# Lab notebook: a helical minibinder on a bacterial transcriptional activator domain

The most distinctive feature of this site is a tryptophan on a helix of the target, with a glutamate and a leucine close by. Beyond it, more helices offer leucines and alanines, interrupted by an asparagine, a serine and several charged residues. A binder here has to cover greasy surface while finding partners for the polar groups within it.

The target is the Bacterial transcriptional activator domain-containing protein from unclassified Limnohabitans; the sequence shown may be one domain of it. Nothing here is measured in a laboratory: the structures are modelled, and each effect is called from a prediction model's own judgement of the interface.

Target sequence: MIAGVNLQEQTMPQAAAISRYPSELSEIPLQLNAEVASPSQVREWVAELFEKNHINLAVALAESGLALYPDSEDVLVISALVSEVQQDWPRSIEILEHLIEVQAGNTPAEVWHHLARTLRCDGQYPRAHAVAQQALQRHPGSAELMAMVQELSNTYPN

Starting binder, 93 residues: EEITLEDLLDMSEDEALAEILLIFLTQFLKLRKERKAKKAENDDDDDDDEEFDLREEELIDRFRPFFSDDELKKLIAEAAKRAEKEEKKARKR

Predicted structure:
């Protein structure tokens, strides 16, 4: 049983997601006069601002993107990550739940795992366990959901 | 008139926050004007007007931690001016 060491633990959602964006993004102008930041541009700029440790700007931009594109998966994903980095677990949970609503039954295992992990971080262990178990039934091949269910069963048995 | 991420980062934090709000609120006001123009051609009234107004208020509310009420009033007025200027430039093209 190998439960304690996992590749998906972590801190790494910020690092991995953020490092996908090129460091030269600052040389690409924001198109204010024809098209204001698209959902993907919001995601890219938020990630860059976090990488450069401009937290308040990243939060403001993510919130602005949510207001303009409230049902965009790109914006919802990056905003949930921003809230998670801020350790604002209730906000991140709210955003992830909305993302699941938008995905209308086509929610991938990664999003369910993200929600369960965030619920665990918020101390909502029974709820994290239930979410992970239900998601594993829909995604029986998901190694990350399987590991999550097993870890929660061992630590918070129900 | 184009602003880059580096331009934003060369500002003070307060200025950068204001610019982000101005950018997105200006776009919101432009979309509202376009919708009102379409509605005037059609008698296609619906709940979208109320939802759009609520989203505008939600955007402004999300910036309240960063600004006083007086600062927000000034930024809203400035966004309206930018939206009008951008509409005039679009017509001339």
């Amino acid at each position: 049983m190998i439960a304690g060491v996992n590749l998906q633990e972590q801190t790494m959602p910020q690092a991995a997601a953020i490092s996908r964006y090129p460091s030269e993004l600052s040389e690409i102008p924001l198109q204010l006069n024809a098209e204001v930041a698209s959902p993907s541009q919001v995601r890219e700029w938020v990630a860059e601002l976090f990488e450069k440790n401009h937290i308040n700007l990243a939060v403001a931009l993510a919130e602005s993107g949510l207001a303009l594109y409230p049902d965009s998966e790109d914006v919802l994903v990056i905003s949930a990550l921003v809230s998670e980095v801020q350790q604002d677990w209730p906000r991140s949970i709210e955003i992830l739940e909305h993302l699941i609503e938008v995905q209308a039954g086509n929610t991938p295992a990664e999003v369910w795992h993200h929600l369960a992990r965030t619920l665990r971080c918020d101390g909502q262990y029974p709820r994290a366990h239930a979410v992970a178990q239900q998601a594993l039934q829909r995604h029986p091949g998901s190694a990350e959901l399987m590991a999550m269910v097993q870890e929660l069963s061992n630590t918070y048995p129900n | 008139e184009e602003i880059t991420l580096e331009d934003l980062l060369d500002m003070s934090e307060d200025e950068a926050l204001a610019e982000i709000l101005l950018i997105f609120l200006t776009q919101f006001l432009k979309l509202r004007k376009e919708r009102k123009a379409k509605k005037a051609e059609n008698d296609d009234d619906d709940d979208d007007d109320e939802e759009f107004d609520l989203r505008e208020e939600e955007l402004i509310d999300r910036f309240r931690p960063f600004f006083s009420d007086d600062e927000l009033k000034k930024l809203i007025a400035e966004a309206a001016k930018r939206a009008e200027k951008e509409e005039k430039k679009a017509r001339k093209r």

In the starting model, the binder's helix 1 places Leu5 on the target's Trp45, Glu48 and Leu49, with Leu8 also on Trp45 and Leu9 on Leu49 and His54. Helix 2 runs along the middle of the site: Glu13 hydrogen-bonds to target Asn56, Ala16 and Leu17 cover Leu57, and Phe24 sits among Ala37, Val42, Leu61, Ser64 and Leu68. Helix 3 adds Arg55 near Ala67 and Pro70, Arg62 in a salt bridge with Glu63, and Phe63 and Phe66 over Ala60, Ser64 and Asn56. This design is the first running best.

## L5Q, E13D and R93K

This mutant carries three substitutions. In helix 1, L5Q replaces the leucine that rests on target Trp45, Glu48 and Leu49. In helix 2, E13D shortens the side chain that hydrogen-bonds to Asn56. R93K changes the binder's last residue, which has no steady contact with the target.

When the three are introduced into the running best, predicted binding to the target is greatly weakened, and the running best stays. The model no longer settles on a reliable placement, so no new contacts can be read. Putting a polar amide where a leucine met Trp45 and Leu49 may contribute, but the trial cannot separate it from E13D.

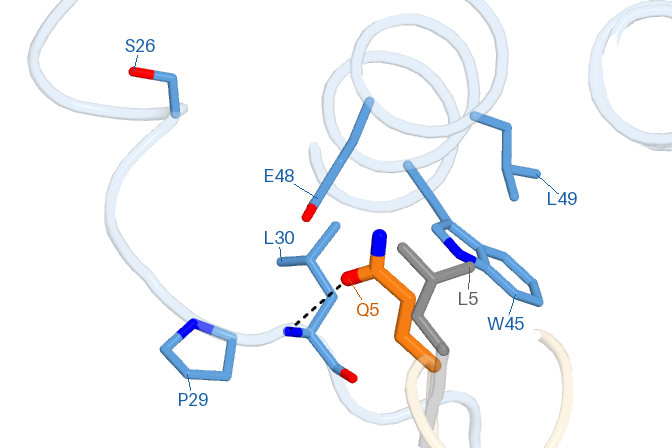
Close-up of L5Q, with the old side chain gray, the new one orange and target residues including Trp45, Glu48 and Leu49 blue. In every panel, a dashed line is a polar contact in that particular model; the discussion ignores those that don't recur across predictions.

## I3V, L9R and I20L

I3V trims a residue near the binder's start that only grazes target Trp45. L9R, in helix 1, replaces a leucine resting on Leu49 and His54. I20L, in helix 2, swaps one greasy side chain for another over Leu61.

The likely effect of the trio is that binding gets much weaker, by prediction, so the substitutions are dropped. Leu20 stays on Leu61, and Val3 forms a backbone-to-backbone hydrogen bond with target Leu32. Arg9 gains a salt bridge with Glu48 but also lies near the like-charged Lys52, and the binder shifts. A plausible reason is that a charge at position 9 gives up greasy contact without a clean electrostatic gain.

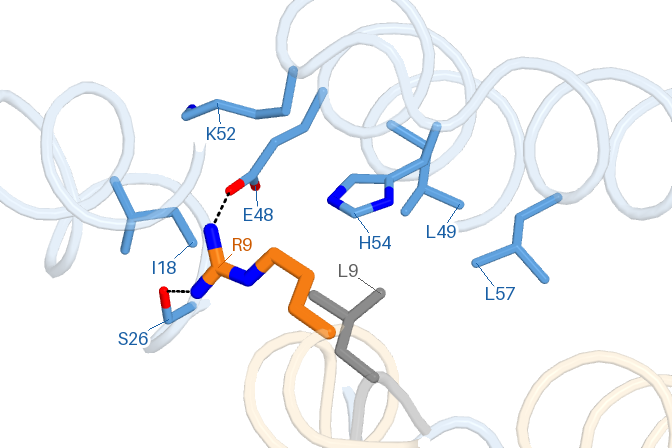
Close-up of L9R, with target residues including Glu48, Leu49, Lys52 and His54.

## E6D, E13M and L17F

E6D shortens an acidic helix 1 residue that has no steady target contact. E13M removes the partner of target Asn56, and L17F enlarges the leucine over Leu57; both are in helix 2.

The modelled complex suggests that this mutant, versus the running best, loosens binding to the target, and the running best is unchanged. Asp6 now pairs with target Lys52, Met13 covers Leu57, and Phe17 reaches both Asn56 and Leu57. The binder shifts, and Phe28 also touches Ala67. Despite these gains, the hydrogen bond from position 13 to Asn56 is gone, which may matter; the three effects remain entangled.

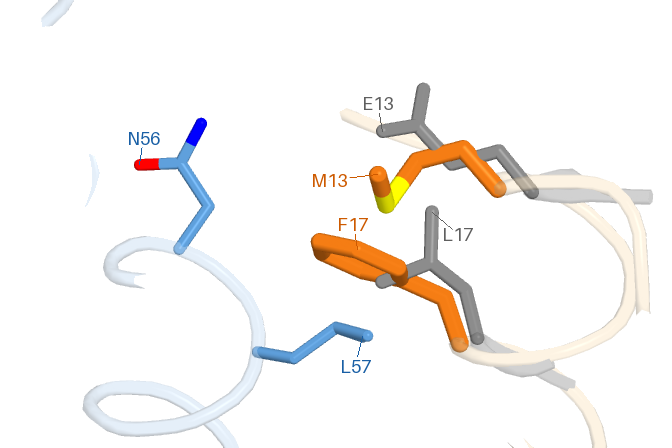
Close-up of L17F and E13M beside target Asn56 and Leu57, with the old binder laid onto the new pose.

## E13H

Here position 13 changes alone. Glu13, in helix 2, hydrogen-bonds to target Asn56 and lies against it; histidine replaces it.

Adding E13H to the binder should make binding weaker, according to the prediction, so glutamate is kept. His13 turns up against Leu57 instead, with no hydrogen bond to Asn56, while Phe28 gains contact with Ala67. The likely cost is a polar target group left without its partner.

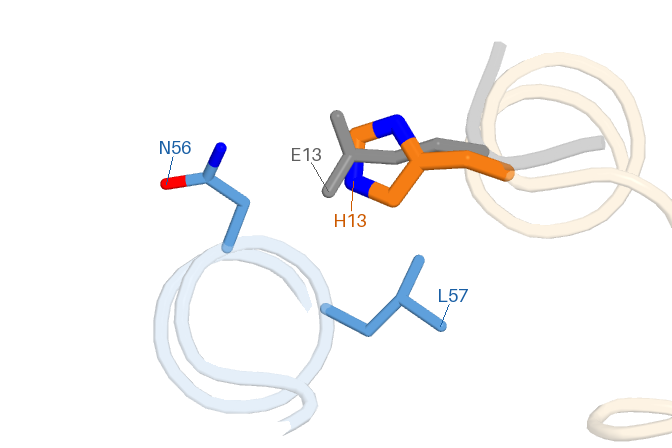
Close-up of E13H, with target Asn56 and Leu57.

## Q27V

Gln27, in helix 2, lies over target Val36 and Leu68. Q27V makes this side chain shorter and fully nonpolar.

Predicted binding to the target under Q27V is preserved, with no real gain, and the running best keeps its glutamine. Val27 holds on to Leu68 but not Val36. Elsewhere, Ile3 gains a backbone-to-backbone hydrogen bond with Leu32 and Phe28 touches Ala67, while Leu59 leaves Ala67. A valine can still cover a leucine, which may be why little changes.

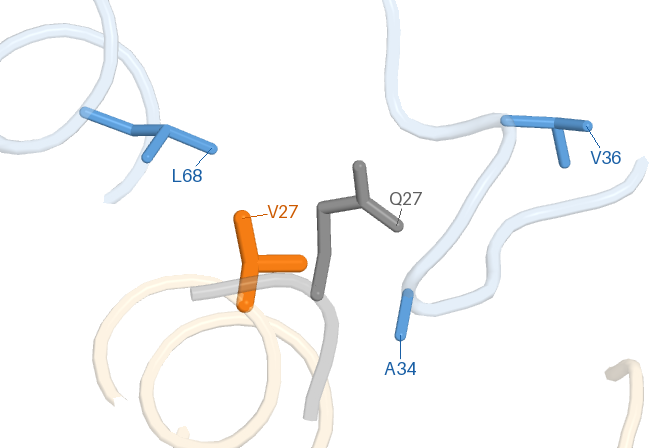
Close-up of Q27V, with target Ala34, Val36 and Leu68.

## F24T

Phe24 is a large aromatic in helix 2, set among target Ala37, Val42, Leu61, Ser64 and Leu68. F24T replaces it with a small side chain bearing a hydroxyl.

If the binder is edited by F24T, it is predicted to bind the target more strongly. The substitution is carried forward, and the mutant becomes the running best. Thr24 hydrogen-bonds to Ser64 and still touches Ser64 and Leu68. The binder shifts: Ile20 moves from Leu61 to Ala60, Ile23 meets Glu35, and Arg62 reaches Arg91, while Leu8 leaves Trp45 and Leu59 leaves Ser64. Perhaps a compact, polar residue suits the neighbourhood of Ser64 better than a bulky ring.

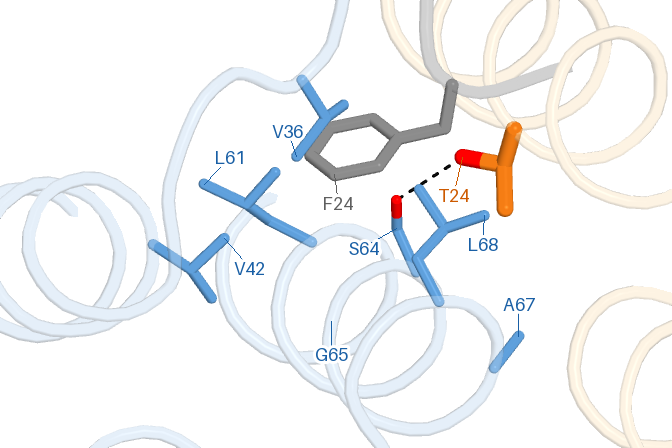
Close-up of F24T, with target residues including Val36, Leu61, Ser64 and Leu68.

## E1R

Glu1, in the loop at the binder's start, only brushes target Ala34. E1R reverses its charge.

When E1R is introduced into the running best, predicted binding to the target is left essentially unchanged, so it is not adopted. The backbone of Arg1 hydrogen-bonds with the backbones of target Asn33, Ala34 and Glu35. The pose shifts, and binder Glu86 no longer sits near the like-charged target Glu35. The new bonds come from the backbone, so they say little in favour of an arginine side chain.

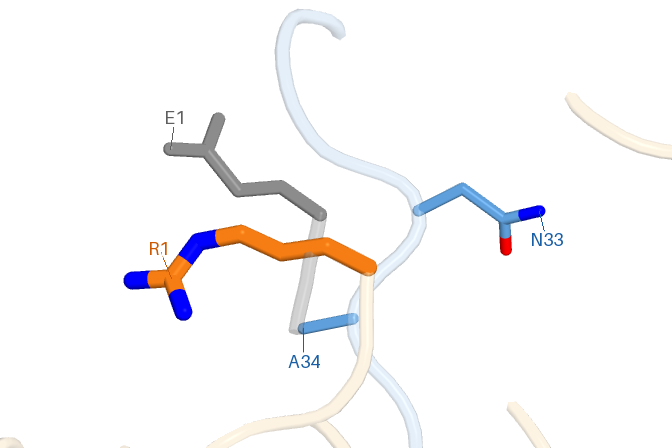
Close-up of E1R beside target Asn33 and Ala34, with the old binder laid onto the new pose.

## I23Y

Ile23, in helix 2, now lies against target Glu35. I23Y introduces a larger aromatic with a hydroxyl.

The likely effect of I23Y is that binding gets neither stronger nor weaker, as modelled, and isoleucine stays. Tyr23 spreads over Leu32, Glu35 and Val36 and hydrogen-bonds to the backbone of Val36. In exchange, Gln27 loses its contact with Glu35, and binder Glu86 is no longer close to that residue. The local gains may be offset by changes nearby.

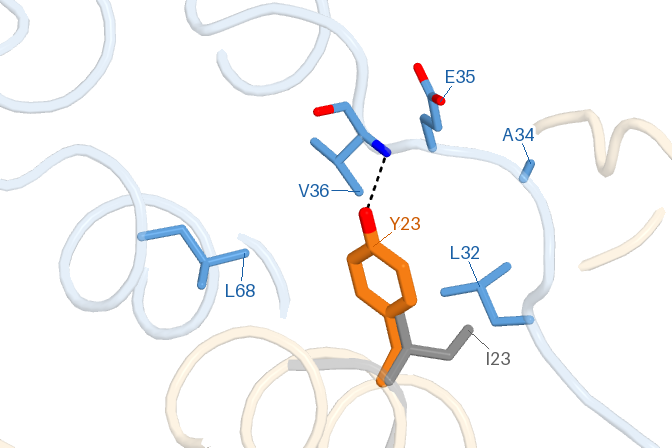
Close-up of I23Y, with target residues including Leu32, Glu35 and Val36 and the old binder laid onto the new pose.

## E13L, Q27H and R55V

In helix 2, E13L removes the hydrogen-bonding partner of target Asn56, and Q27H alters a side chain resting on Glu35 and Leu68. In helix 3, R55V removes an arginine that hydrogen-bonds to the backbone of Ala67 and lies on Pro70.

The modelled complex suggests that this mutant, versus the running best, loosens binding to the target by a wide margin; none of it is kept. Leu13 covers Asn56 and Leu57, His27 touches Asn33 and Leu68, and Val55 has no steady target contact. The pose shifts, and Ile23 leaves Glu35. Two polar links, to Asn56 and to the Ala67 backbone, disappear together, a likely but unseparated cause.

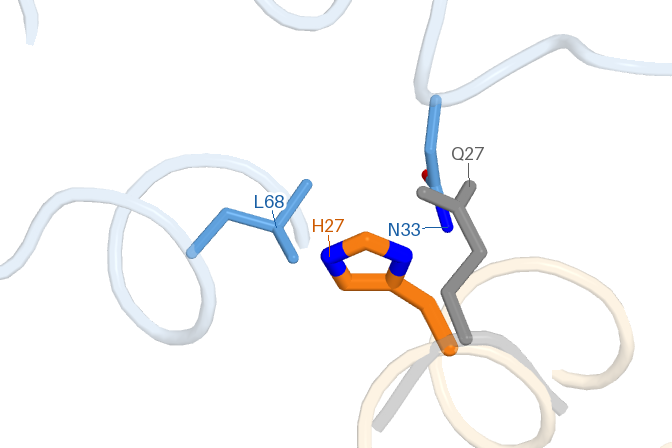
Close-up of Q27H beside target Asn33 and Leu68, with the old binder laid onto the new pose.

## E13K

Position 13 changes alone again. E13K replaces the glutamate bound to target Asn56 with a long, positively charged side chain.

Adding E13K to the binder should make binding weaker, by prediction, and glutamate remains. Lys13 merely skims Asn56 and Leu57, without the hydrogen bond. The binder shifts, Gln27 leaves Glu35, and binder Glu86 moves away from the same target residue. Polarity and length alone do not appear to replace what glutamate does here.

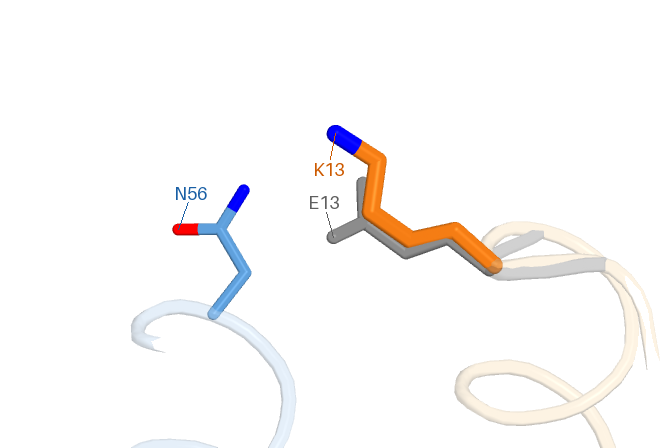
Close-up of E13K beside target Asn56, with the old binder laid onto the new pose.

## F66L

Phe66, in helix 3, covers target Asn56. F66L keeps the position greasy but removes the aromatic ring.

Predicted binding to the target under F66L is impaired, so phenylalanine stays. Leu66 has no steady target contact, even though Leu8 returns to Trp45 and Gln27 touches Val36. The smaller side chain probably covers too little at this spot.

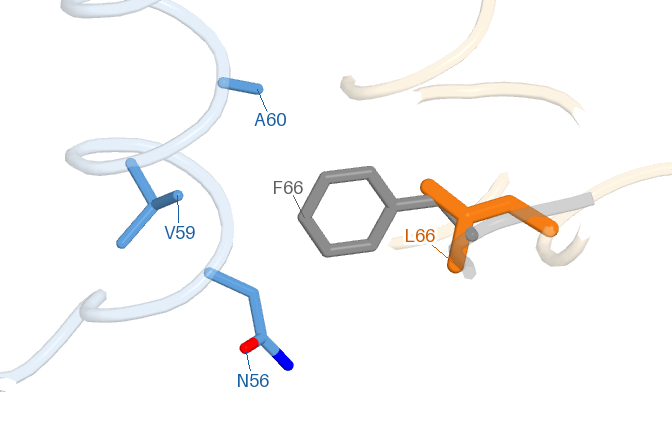
Close-up of F66L, with target Asn56, Val59 and Ala60.

## E1S

E1S changes the first loop residue, whose glutamate barely meets target Ala34, to a small, uncharged one.

If the binder is edited by E1S, it is predicted to bind the target just as strongly, and the running best is retained. Ser1 only grazes Asn33. The pose shifts, and binder Glu86 is no longer near target Glu35. With so little contact before or after, a small effect is unsurprising.

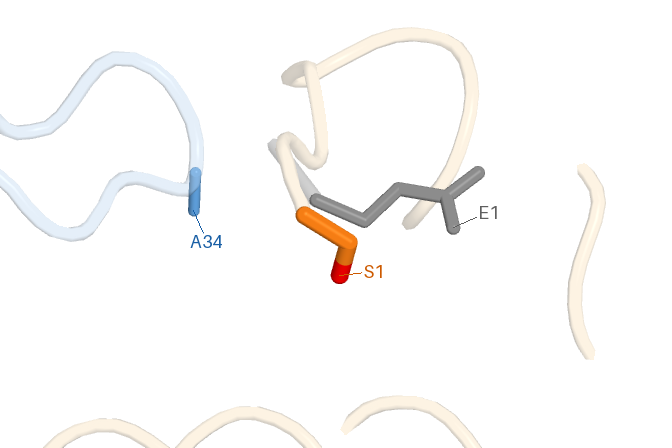
Close-up of E1S, with target Ala34.

## E1S, A37L and F66W

E1S returns, now with two companions. A37L enlarges a helix 2 residue of the binder that has no steady target contact. F66W replaces the helix 3 phenylalanine over target Asn56 with a larger aromatic.

When all three are introduced into the running best, predicted binding to the target is improved. All three are carried forward in the new running best. Trp66 covers Asn56, Val59 and Ala60; Ser1 still grazes Asn33, and Leu37 still has no steady target contact. The broader aromatic coverage is a reasonable explanation, since E1S alone changes little, but A37L has not been tested separately.

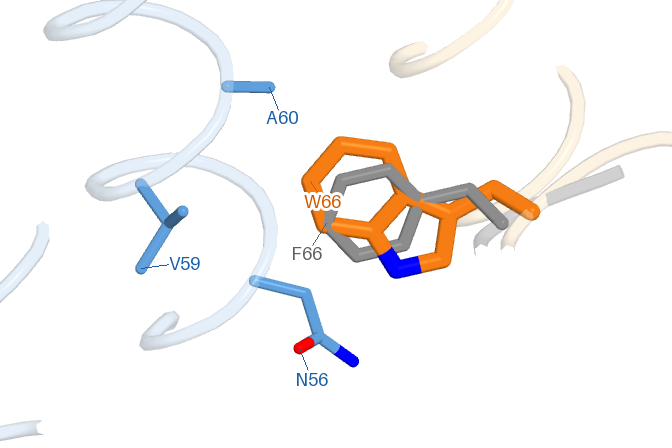
Close-up of F66W, with target Asn56, Val59 and Ala60.

## T24Y

Thr24 hydrogen-bonds to target Ser64 and touches Leu68. T24Y restores a large ring at this position, this time with a hydroxyl.

The likely effect of T24Y is that binding gets weaker, as predicted, so threonine stays. Tyr24 lies on Val36, Leu61, Ser64 and Leu68 and hydrogen-bonds to the backbone of Ala37. The binder shifts; Leu59 regains Ser64, while Gln27 loses Glu35. The ring's bulk may cost more than its extra contacts return.

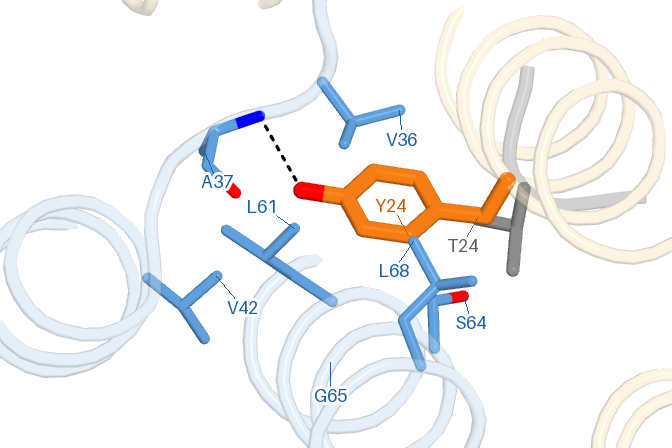
Close-up of T24Y, with target residues including Val36, Ala37, Ser64 and Leu68 and the old binder laid onto the new pose.

## E2A, I3V and T24H

E2A and I3V trim loop residues that barely meet target Asn33 and Trp45, respectively. T24H replaces the threonine bound to Ser64 with a larger, ring-bearing polar residue.

The modelled complex suggests that this mutant, versus the running best, loosens binding to the target severely; all three are discarded. His24 keeps a hydrogen bond to Ser64, adds one to the backbone of Val36, and also covers Ala37 and Leu68. Ala2 rests on Asn33, and Val3 grazes Glu35 and Trp45. Leu8, Ile20 and Leu59 regain Trp45, Leu61 and Ser64, but Arg62 loses its salt bridge with Asp88. The contacts do not fully explain so large a drop, though added bulk at position 24 is one possible contributor.

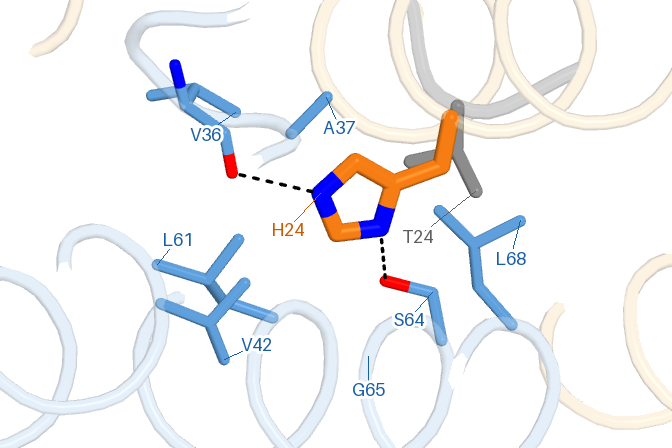
Close-up of T24H, with target residues including Val36, Ala37, Ser64 and Leu68 and the old binder laid onto the new pose.

## E13D, L31A and F63I

E13D keeps the acid but shortens the side chain that hydrogen-bonds to target Asn56. L31A, also in helix 2, trims a leucine just grazing Leu68. F63I, in helix 3, removes the aromatic ring over Ala60.

Adding this set to the binder should make binding much weaker, by prediction, and the running best stands. Asp13 only brushes His54 and Leu57, while Ala31 and Ile63 have no steady target contact. The pose shifts, and regained contacts from Leu8 to Trp45 and Ile20 to Leu61 do not compensate. Lost reach at position 13 and lost coverage at position 63 are both plausible causes, which this trial cannot separate.

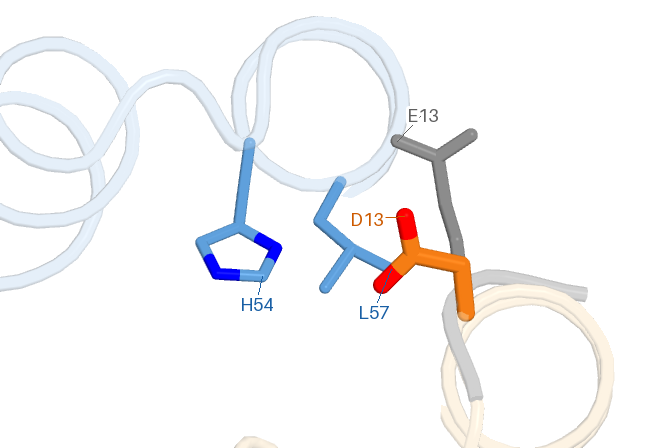
Close-up of E13D beside target His54 and Leu57, with the old binder laid onto the new pose.

## The final binder

The overall best is the mutant carrying E1S, F24T, A37L and F66W together. Its predicted binding is far stronger than that of the starting design, and its modelled interface is confident.

Final binder sequence: SEITLEDLLDMSEDEALAEILLITLTQFLKLRKERKLKKAENDDDDDDDEEFDLREEELIDRFRPWFSDDELKKLIAEAAKRAEKEEKKARKR

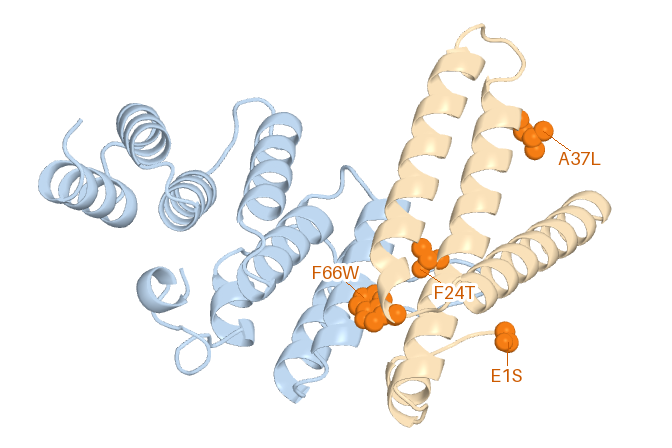
The whole final complex, with the target pale blue, the binder pale orange and the side chains that differ from the start shown as orange spheres.

## What this target wants from a binder

The predictions favor a greasy helix 1 face, with Leu5 over target Trp45 and Leu49 and Leu9 near His54. Polar or charged replacements at these positions appear only in mutants with other substitutions, so their individual costs are uncertain.

Position 13 gives the steadiest lesson: keep glutamate to hydrogen-bond with target Asn56. Histidine and lysine are each predicted to be worse alone, and aspartate, methionine and leucine appear only in disfavoured combinations. Next to it, Ala16 and Leu17 supply greasy cover for Leu57.

At position 24, the predictions favor a small, polar threonine beside Ser64 and Leu68. Phenylalanine and tyrosine both fare worse, and histidine sits in a poor combination despite keeping the Ser64 bond. More contacts are not automatically better.

At position 66, a large aromatic looks best: leucine is predicted to be weaker than phenylalanine, while tryptophan covers more of Asn56, Val59 and Ala60 in an improved mutant, with A37L's share unresolved. Keeping Phe63 over Ala60 and Arg55 near Ala67 and Pro70 is prudent, though neither is tested alone. Arg62, which pairs with Glu63 and Asp88 in the final model, is never changed.

Positions 1, 23 and 27 look more tolerant: the single substitutions tried there change little. What to avoid, by these predictions, is losing glutamate at 13, adding bulk at 24, or shrinking the aromatic at 66.